Interviewer: The target is the ribosome maturation factor RimM, from the Bacteroidota/Chlorobiota group: MTKGSNYITAGTIIRVHGMAGMVVFESDSVLPESGDLFLVEQSGRDLRPYRVEKASPAGKAGRQLFFLKFVDIDSRSAADALKGFRVLENPGSVYVRIPEAGPAGDDLTDYTVTDAGSGLEGYVSEVIDNPAHPLLQVQLDTALILVPLVDAYITGIDHKKKRITARNLDMFTDL

The starting minibinder is: MVRVRLSLLYDLDGKRYYALRMENDKGKTINLIYPGSMEEKDVIKIAEKYAEVLRKMGKEVEVEIDLSR

Predicted structure:
């Protein structure tokens, strides 16, 4: 598969700002912060990493614009070379879009939870209701995590056996 | 240290979303993008609940709520 086959556009570098290497980044879905590693898609679909040195809001209502300074981009001409290129999601980041409507909440307290992919096992200690979806507080052997009840993480519920199957719960334990 | 940040994001069509970002000192980041149709009080509760659970696990947690433009 091509580079970035599972990546989505996080935004675009739309222009140069100033003389010291800053750019203007228009965000689709990310809030840039110092230390972020941005993958900038060059011509020919070449992905090159740039580390964000600093970021600050630049836009007005209705646009998510940021001034970005990348580490080692220190001149207007170096910044100009980035103009027009897309930024893909940081490879170390996980983005989950929460649907506008979710399943009606059942009381899943005390259901077992198994994540076969990571080997994590535990049980639901509390169900937190909220308008978009319930949040499941899950007690694992060595961790307590809070997991949205959405398909990205919850793959099955067996009400007869009071068992929940899950995936990617290690993302929460790794925080 | 885990930083829990709740902020507003807009896509290119101007549609509003909430971004809940949780990041540790090793650069591990989880971003949960909530629909903009949610009330601010409800998404703030979610952010605060995540901080509560992380603190129960012994994590040092900084919470930043930035829902202004």
């Amino acid at each position: 598969m091509t580079k970035g086959s599972n990546y989505i556009t996080a935004g675009t570098i739309i222009r140069v700002h100033g003389m010291a290497g800053m750019v203007v980044f228009e965000s689709d879905s990310v809030l840039p912060e110092s230390g972020d590693l941005f993958l900038v898609e060059q011509s020919g679909r070449d992905l090159r990493p740039y580390r964000v040195e600093k970021a600050s809001p630049a836009g007005k209502a209705g646009r998510q614009l940021f001034f970005l300074k990348f580490v080692d981009i220190d001149s207007r001409s170096a910044a100009d070379a980035l103009k027009g290129f897309r930024v893909l999601e940081n490879p170390g980041s996980v983005y989950v879009r929460i649907p506008e409507a979710g399943p009606a909440g059942d009381d899943l307290t005390d259901y077992t939870v198994t994540d076969a992919g990571s080997g994590l096992e535990g049980y639901v200690s509390e169900v937190i209701d909220n308008p978009a979806h319930p949040l499941l507080q899950v007690q694992l052997d060595t961790a307590l995590i809070l997991v949205p009840l959405v398909d990205a993480y919850i793959t099955g519920i067996d009400h007869k056996k009071k068992r929940i199957t899950a995936r990617n719960l290690d993302m929460f334990t790794d925080l | 240290m885990v930083r829990v940040r709740l902020s507003l994001l807009y896509d290119l069509d101007g549609k509003r979303y909430y971004a809940l970002r949780m990041e540790n000192d090793k650069g591990k980041t989880i971003n949960l993008i909530y629909p903009g149709s949610m009330e601010e009080k409800d998404v703030i509760k979610i952010a605060e609940k995540y901080a509560e659970v992380l603190r129960k696990m012994g994590k040092e947690v900084e919470v930043e709520i930035d829902l202004s433009r």

Designer: Every structure and binding outcome discussed here is a computed prediction, and none comes from an experiment.

Interviewer: The first variant is R5Y. Binder R5, on the first strand, only grazes target E33. What does tyrosine do?

Designer: Predicted affinity is about the same. Y5 finds no lasting partner, and the arginine apparently has little to lose. The starting design remains the reference.

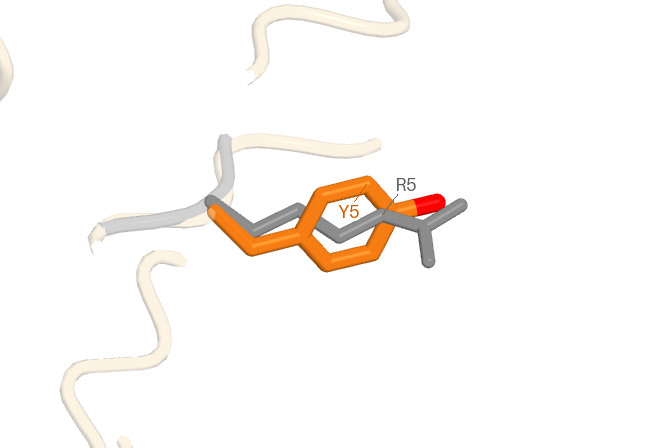
R5Y, with the old binder laid onto the new pose, the old side chain gray and the new one orange; target residues, blue in these close-ups, are too distant to be drawn. Here and below, any dashes link polar atoms that lie close in one sampled model; the discussion ignores those that don't recur across predictions.

Interviewer: What about R69K? That is the binder's last residue, with no steady hold on the target.

Designer: The calculation is indifferent. K69 keeps the positive charge and likewise stays off the target. The reference stands.

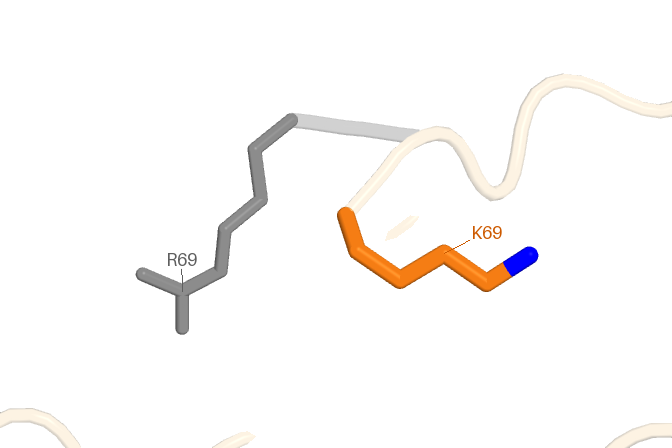
R69K, with the old binder laid onto the new pose and no target residue near enough to draw.

Interviewer: R21K makes the same swap on the second strand, where R21 forms a salt bridge with target D36.

Designer: The modelled interaction is essentially unchanged. K21 pairs with both D36 and E33, so either basic side chain seems to suit this acidic patch. R21 stays.

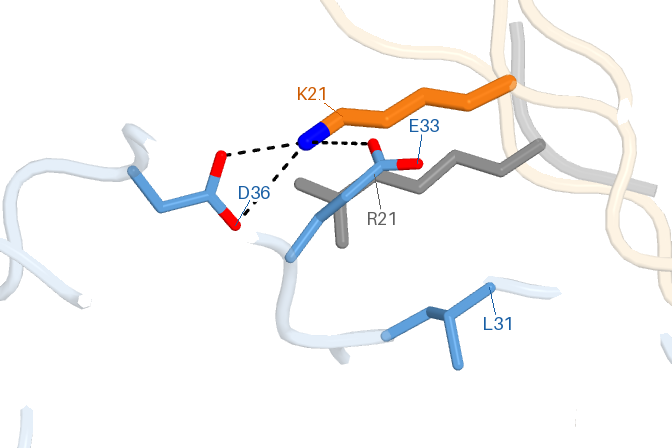
R21K, with target L31, E33 and D36.

Interviewer: Next come S7D, L32M, Y34N and D42N together. Binder S7 has no steady contact, and L32 brushes target V96, P148 and Y153. Y34 rests on target I98 and H133, and D42 on P131.

Designer: Predicted affinity is far lower, and the variant is dropped. No reliable pose emerges, so there are no new contacts to interpret. Removing the Y34 ring may cost packing, but the effect cannot be assigned to any one mutation.

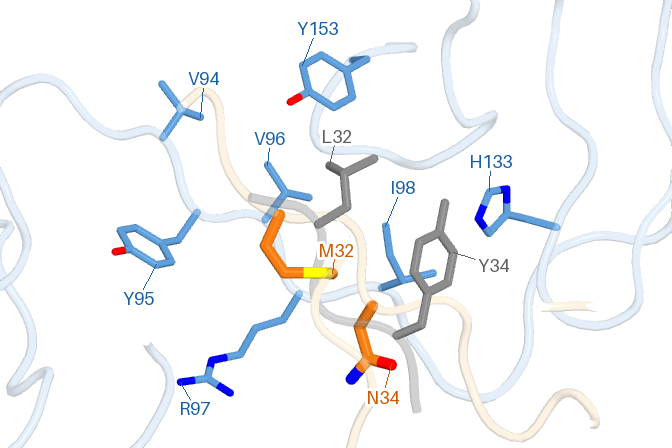
Y34N and L32M, with the variant laid onto the earlier design's pose, beside target V94 to I98, H133 and Y153.

Interviewer: And L32V alone? That leucine is on the third strand, lightly touching target V96, P148 and Y153.

Designer: It is predicted to weaken binding, so leucine stays. V32 packs against target I98 instead. The shorter side chain probably cannot reach across this hydrophobic pocket toward P148 and Y153.

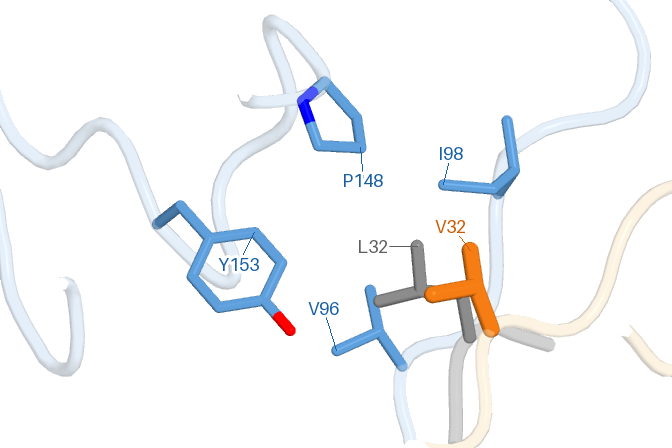
L32V, with target V96, I98, P148 and Y153.

Interviewer: Y10L replaces a first-strand tyrosine that has no stable target contact.

Designer: Predicted affinity holds level, and the reference is unchanged. L10 just skims target P57, which suggests a position peripheral to the interface.

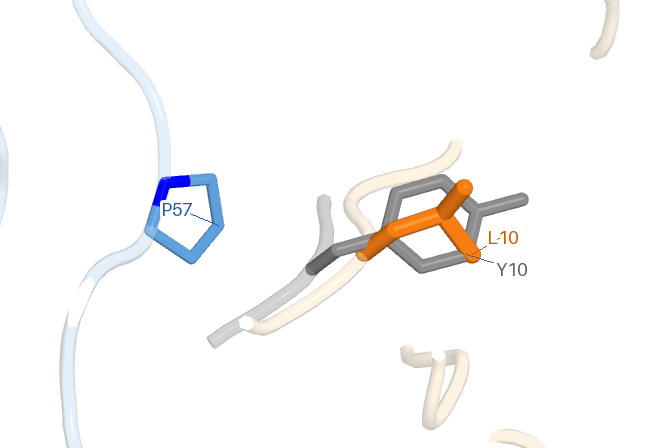
Y10L near target P57, with the old binder laid onto the new pose.

Interviewer: How about L32F, again replacing the leucine that sits loosely by target V96, P148 and Y153?

Designer: The modelled interaction gets stronger, and this variant becomes the reference. F32 packs against target V96, I98, P148, Y153 and F172. The large ring plausibly fills space that leucine leaves open and valine cannot span. The pose also shifts, bringing binder K28 to target M171 and L175, so the gain may not be entirely local.

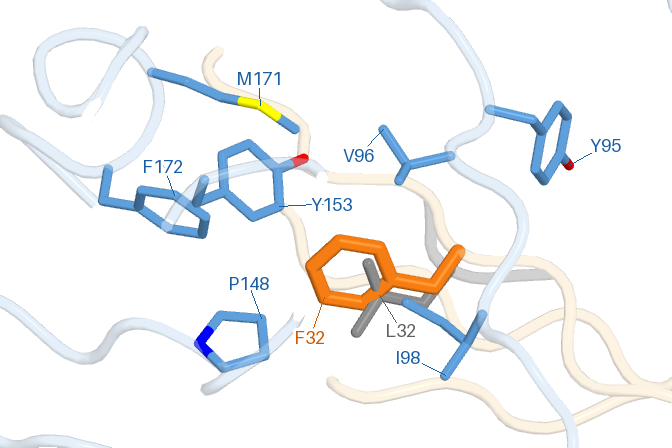
L32F, with the old binder laid onto the new pose, among target Y95, V96, I98, P148, Y153, M171 and F172.

Interviewer: Now N24S, G27Q, K45E and V53Y. Binder N24 hydrogen-bonds to the backbone of target D174 and touches L175, while G27 has no steady partner. On the helix, K45 lies against target P131, and V53 against I128 and L146.

Designer: The set makes no clear difference to predicted binding and is not kept. S24 and E45 retain their predecessors' contacts, and Q27 stays free. Y53 keeps the packing and adds a hydrogen bond to target E126, but the pose moves and binder K28 loses its hold on M171, T173 and L175. Gains and losses may cancel.

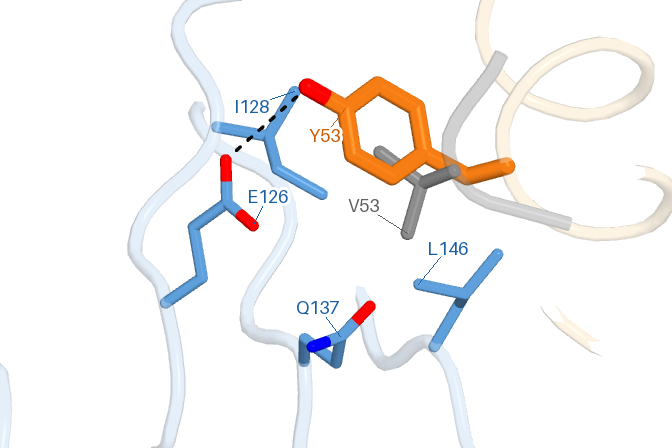
V53Y, with target E126, I128, Q137 and L146.

Interviewer: Another set combines D11A, I46V, Y50W and M57K. Binder D11 has no lasting contact. The others are helical: I46 meets target N130 and P131, Y50 meets L135 and L146, and M57 meets L144 and I145.

Designer: This combination is disfavored by the calculation, and the reference stays. A11 remains unengaged, and V46 trades P131 for A132. W50 extends to P148 and F172, and K57 hydrogen-bonds to the L144 backbone. The pose shifts, and binder V2 and K28 come away from target L175. The bulky tryptophan might be responsible, but nothing isolates it.

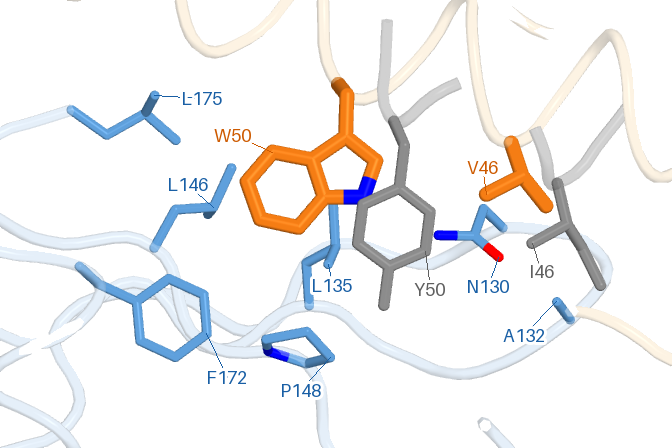
Y50W and I46V, with target N130, A132, L135, L146, P148, F172 and L175.

Interviewer: Y17E puts an acid on the second strand, where the tyrosine makes only glancing contact with target R97.

Designer: Predicted affinity is much as before, so Y17 stays. E17 does form a salt bridge with R97, in a shifted pose. Such a pair may only repay the cost of taking water away from the charges.

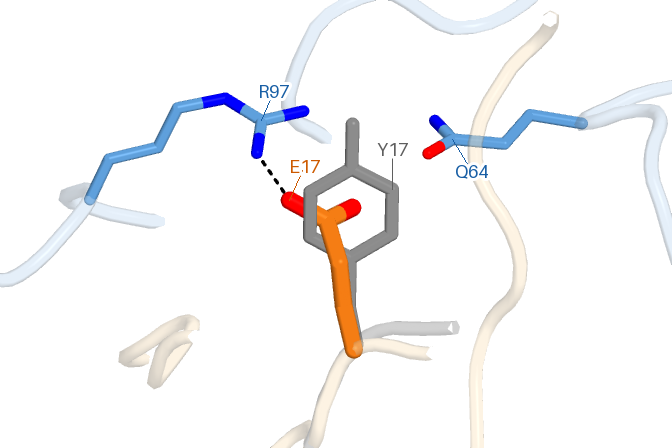
Y17E, with the old binder laid onto the new pose, near target Q64 and R97.

Interviewer: What happens with L54F? This helix leucine leans on L175, the target's last residue.

Designer: The modelled interaction gets weaker, and L54 is retained. F54 still touches L175, but binder V2 loses that contact, while P35 leaves target P99 and K49 leaves N130. The ring gains no new partner and may crowd its neighbors.

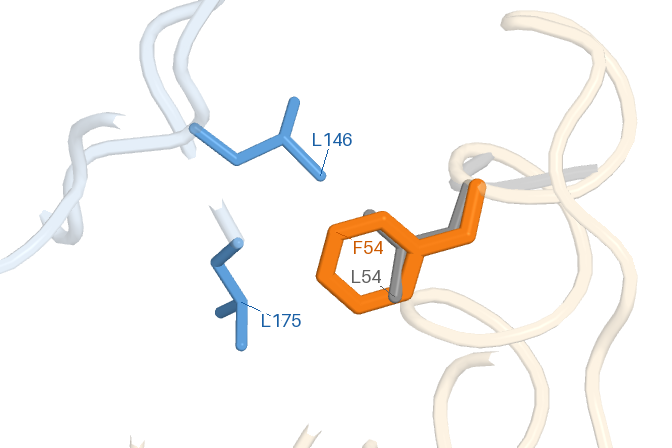
L54F, with the old binder laid onto the new pose, beside target L146 and L175.

Interviewer: Then there is M57N, near the end of the helix, where methionine packs against target L144 and I145.

Designer: That mutation is computed to be favorable and joins the reference. N57 sits against A143 and L144 and hydrogen-bonds to the L144 backbone. A short amide seems well matched to this stretch of target strand, offering a polar partner that methionine cannot. Lysine makes such a bond too, within a set predicted to bind worse, so the bond guarantees nothing. The pose also adjusts, with binder Y34 reaching target A132 and M38 reaching P131.

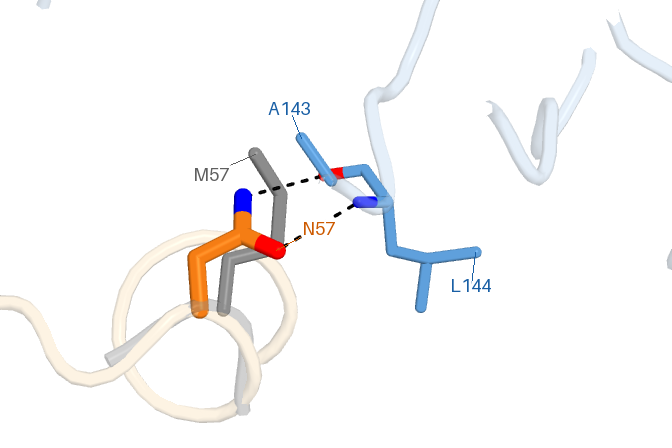
M57N, with the old binder laid onto the new pose, against target A143 and L144.

Interviewer: Consider L12F, E23R, K28N and Y50F together. Binder L12, in a loop, grazes target P57 and A58, and E23 has no steady partner. K28 packs against target M171 and D174. Y50 touches L146 and hydrogen-bonds to its backbone.

Designer: Predicted affinity is higher, and all four mutations enter the reference. F12 makes no lasting contact. R23 forms a salt bridge with target D36 and a hydrogen bond to the G35 backbone, despite lying near the like-charged R51. N28 hydrogen-bonds to the D174 backbone. F50 gives up the hydroxyl's bond but packs against L135, L146 and P148. Better charge matching and hydrophobic fit could both contribute, though their shares are unknown.

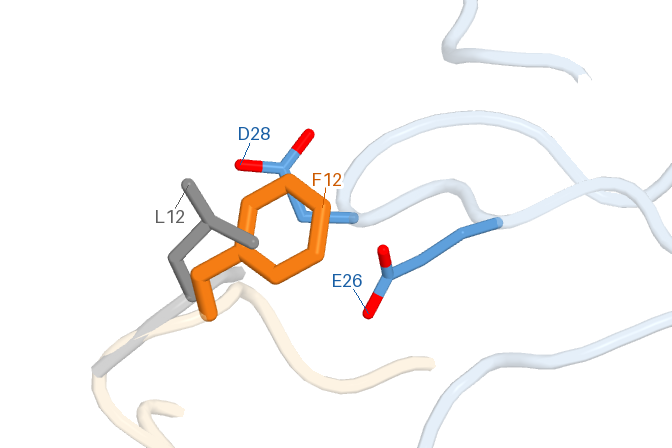
L12F, with the old binder laid onto the new pose, near target E26 and D28.

Interviewer: What if N57M restores the methionine? The asparagine currently touches target A143 and L144 and bonds to the L144 backbone.

Designer: The modelled interaction gets much weaker, so N57 stays. M57 touches the same residues but lacks the hydrogen bond, and a new bond from binder Y34 to target H133 does not compensate. With the swap made alone in both directions, the predictions consistently prefer asparagine, probably for its compact polar fit.

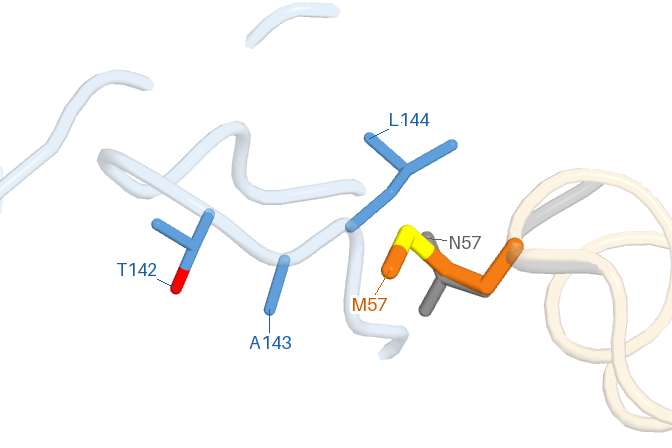
N57M, with the old binder laid onto the new pose, beside target T142, A143 and L144.

Interviewer: Now take F12E, F32V, Y34F and N57R. Binder F12 has no steady contact, and F32 fills the pocket of target V96, I98, P148, Y153 and F172. Y34 rests on I98 and A132, and N57 holds A143, L144 and the L144 backbone.

Designer: The calculation strongly disfavors this variant, and it is set aside. E12 lands near target D28, another acid. V32 and F34 each keep only I98. R57 still touches L144, but bonds instead to the backbones of F172, T173 and L175. Valine at 32 is already predicted to be unfavorable alone, though charge repulsion and the lost L144 bond may add to the drop.

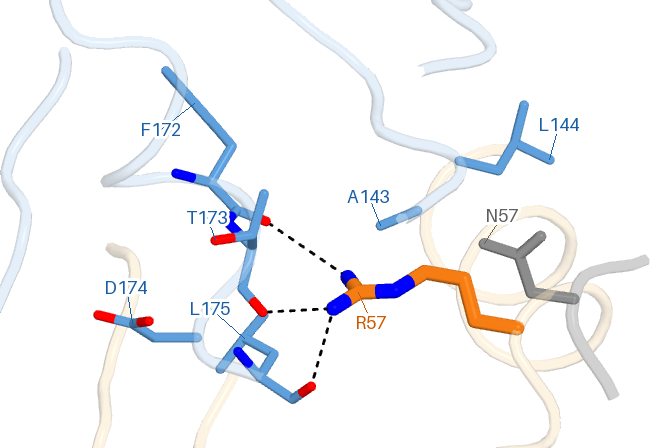
N57R, with target A143, L144 and F172 to L175.

Interviewer: And F32L by itself, replacing the ring that lies among target V96, I98, P148, Y153 and F172?

Designer: Predicted affinity is about equal, and F32 is kept. L32 packs against only V96 and P148, so the contacts don't explain the tie. The ring's earlier advantage evidently depends on context, and the mutations adopted since may make it less necessary.

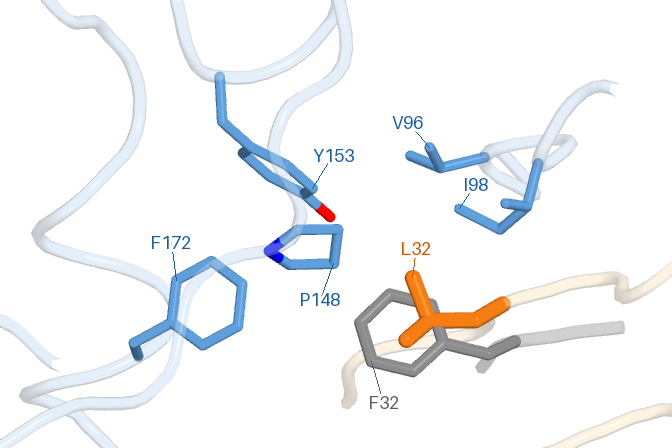
F32L, with target V96, I98, P148, Y153 and F172.

Interviewer: I30N puts a polar residue on the third strand, where isoleucine packs against target M171, F172 and L175.

Designer: The calculation shows no clear preference, and I30 remains. N30 loses F172 but keeps M171 and L175 and hydrogen-bonds to target Y153. Binder T29 also gains a bond to the target G92 backbone. These polar contacts may offset the lost packing.

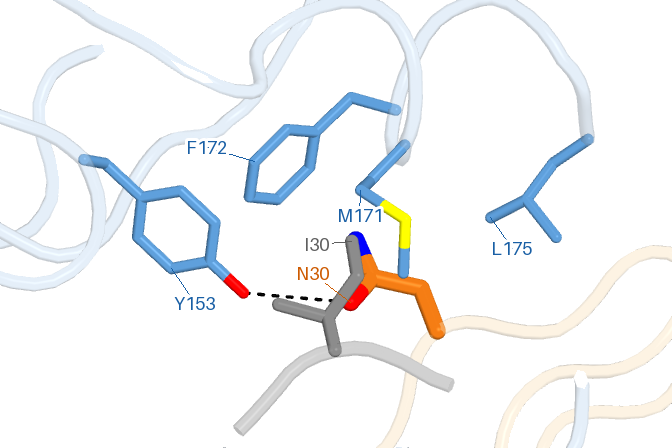
I30N, with target Y153, M171, F172 and L175.

Interviewer: Which design comes out best overall?

Designer: The one carrying L12F, E23R, K28N, L32F, Y50F and M57N. Its predicted affinity is far higher than the starting design's, and its interface is modelled with confidence. The sequence is: MVRVRLSLLYDFDGKRYYALRMRNDKGNTINFIYPGSMEEKDVIKIAEKFAEVLRKNGKEVEVEIDLSR

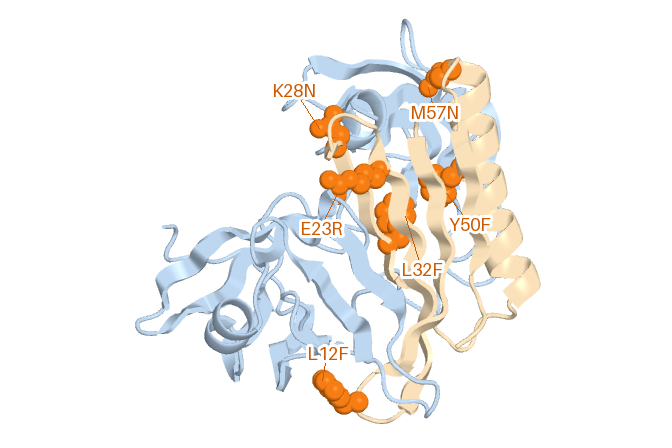
The whole final complex, with the target pale blue, the binder pale orange and the side chains that differ from the start as orange spheres.

Interviewer: So what does this target want from a binder?

Designer: The predictions favor a strand and a helix working together. Binder N31 and I33 pair backbone to backbone with target V96 and I98. Between them, position 32 suits phenylalanine, or leucine in the later background, to reach toward P148. Beside that pocket, position 30 accepts isoleucine or asparagine.

Along the helix, F50 and V53 cover the hydrophobic surface around target L146, and L54 meets L175. The best-supported preference is asparagine at 57, bonded to the L144 backbone. At the edges, the favored design offers basic residues at 21 and 23 to the acidic E33 and D36 patch, and amides at 24 and 28 to the D174 backbone. The evidence for R23, N28 and F50 comes only from their combined variant.

The predictions argue against valine at 32, phenylalanine at 54 and methionine at 57. Replacing Y34, or using tryptophan at 50 or a long basic residue at 57, calls for caution, although these appear only in disfavored combinations. The single swaps at 5, 10, 17 and 69 offer no predicted gain, even when one adds a salt bridge.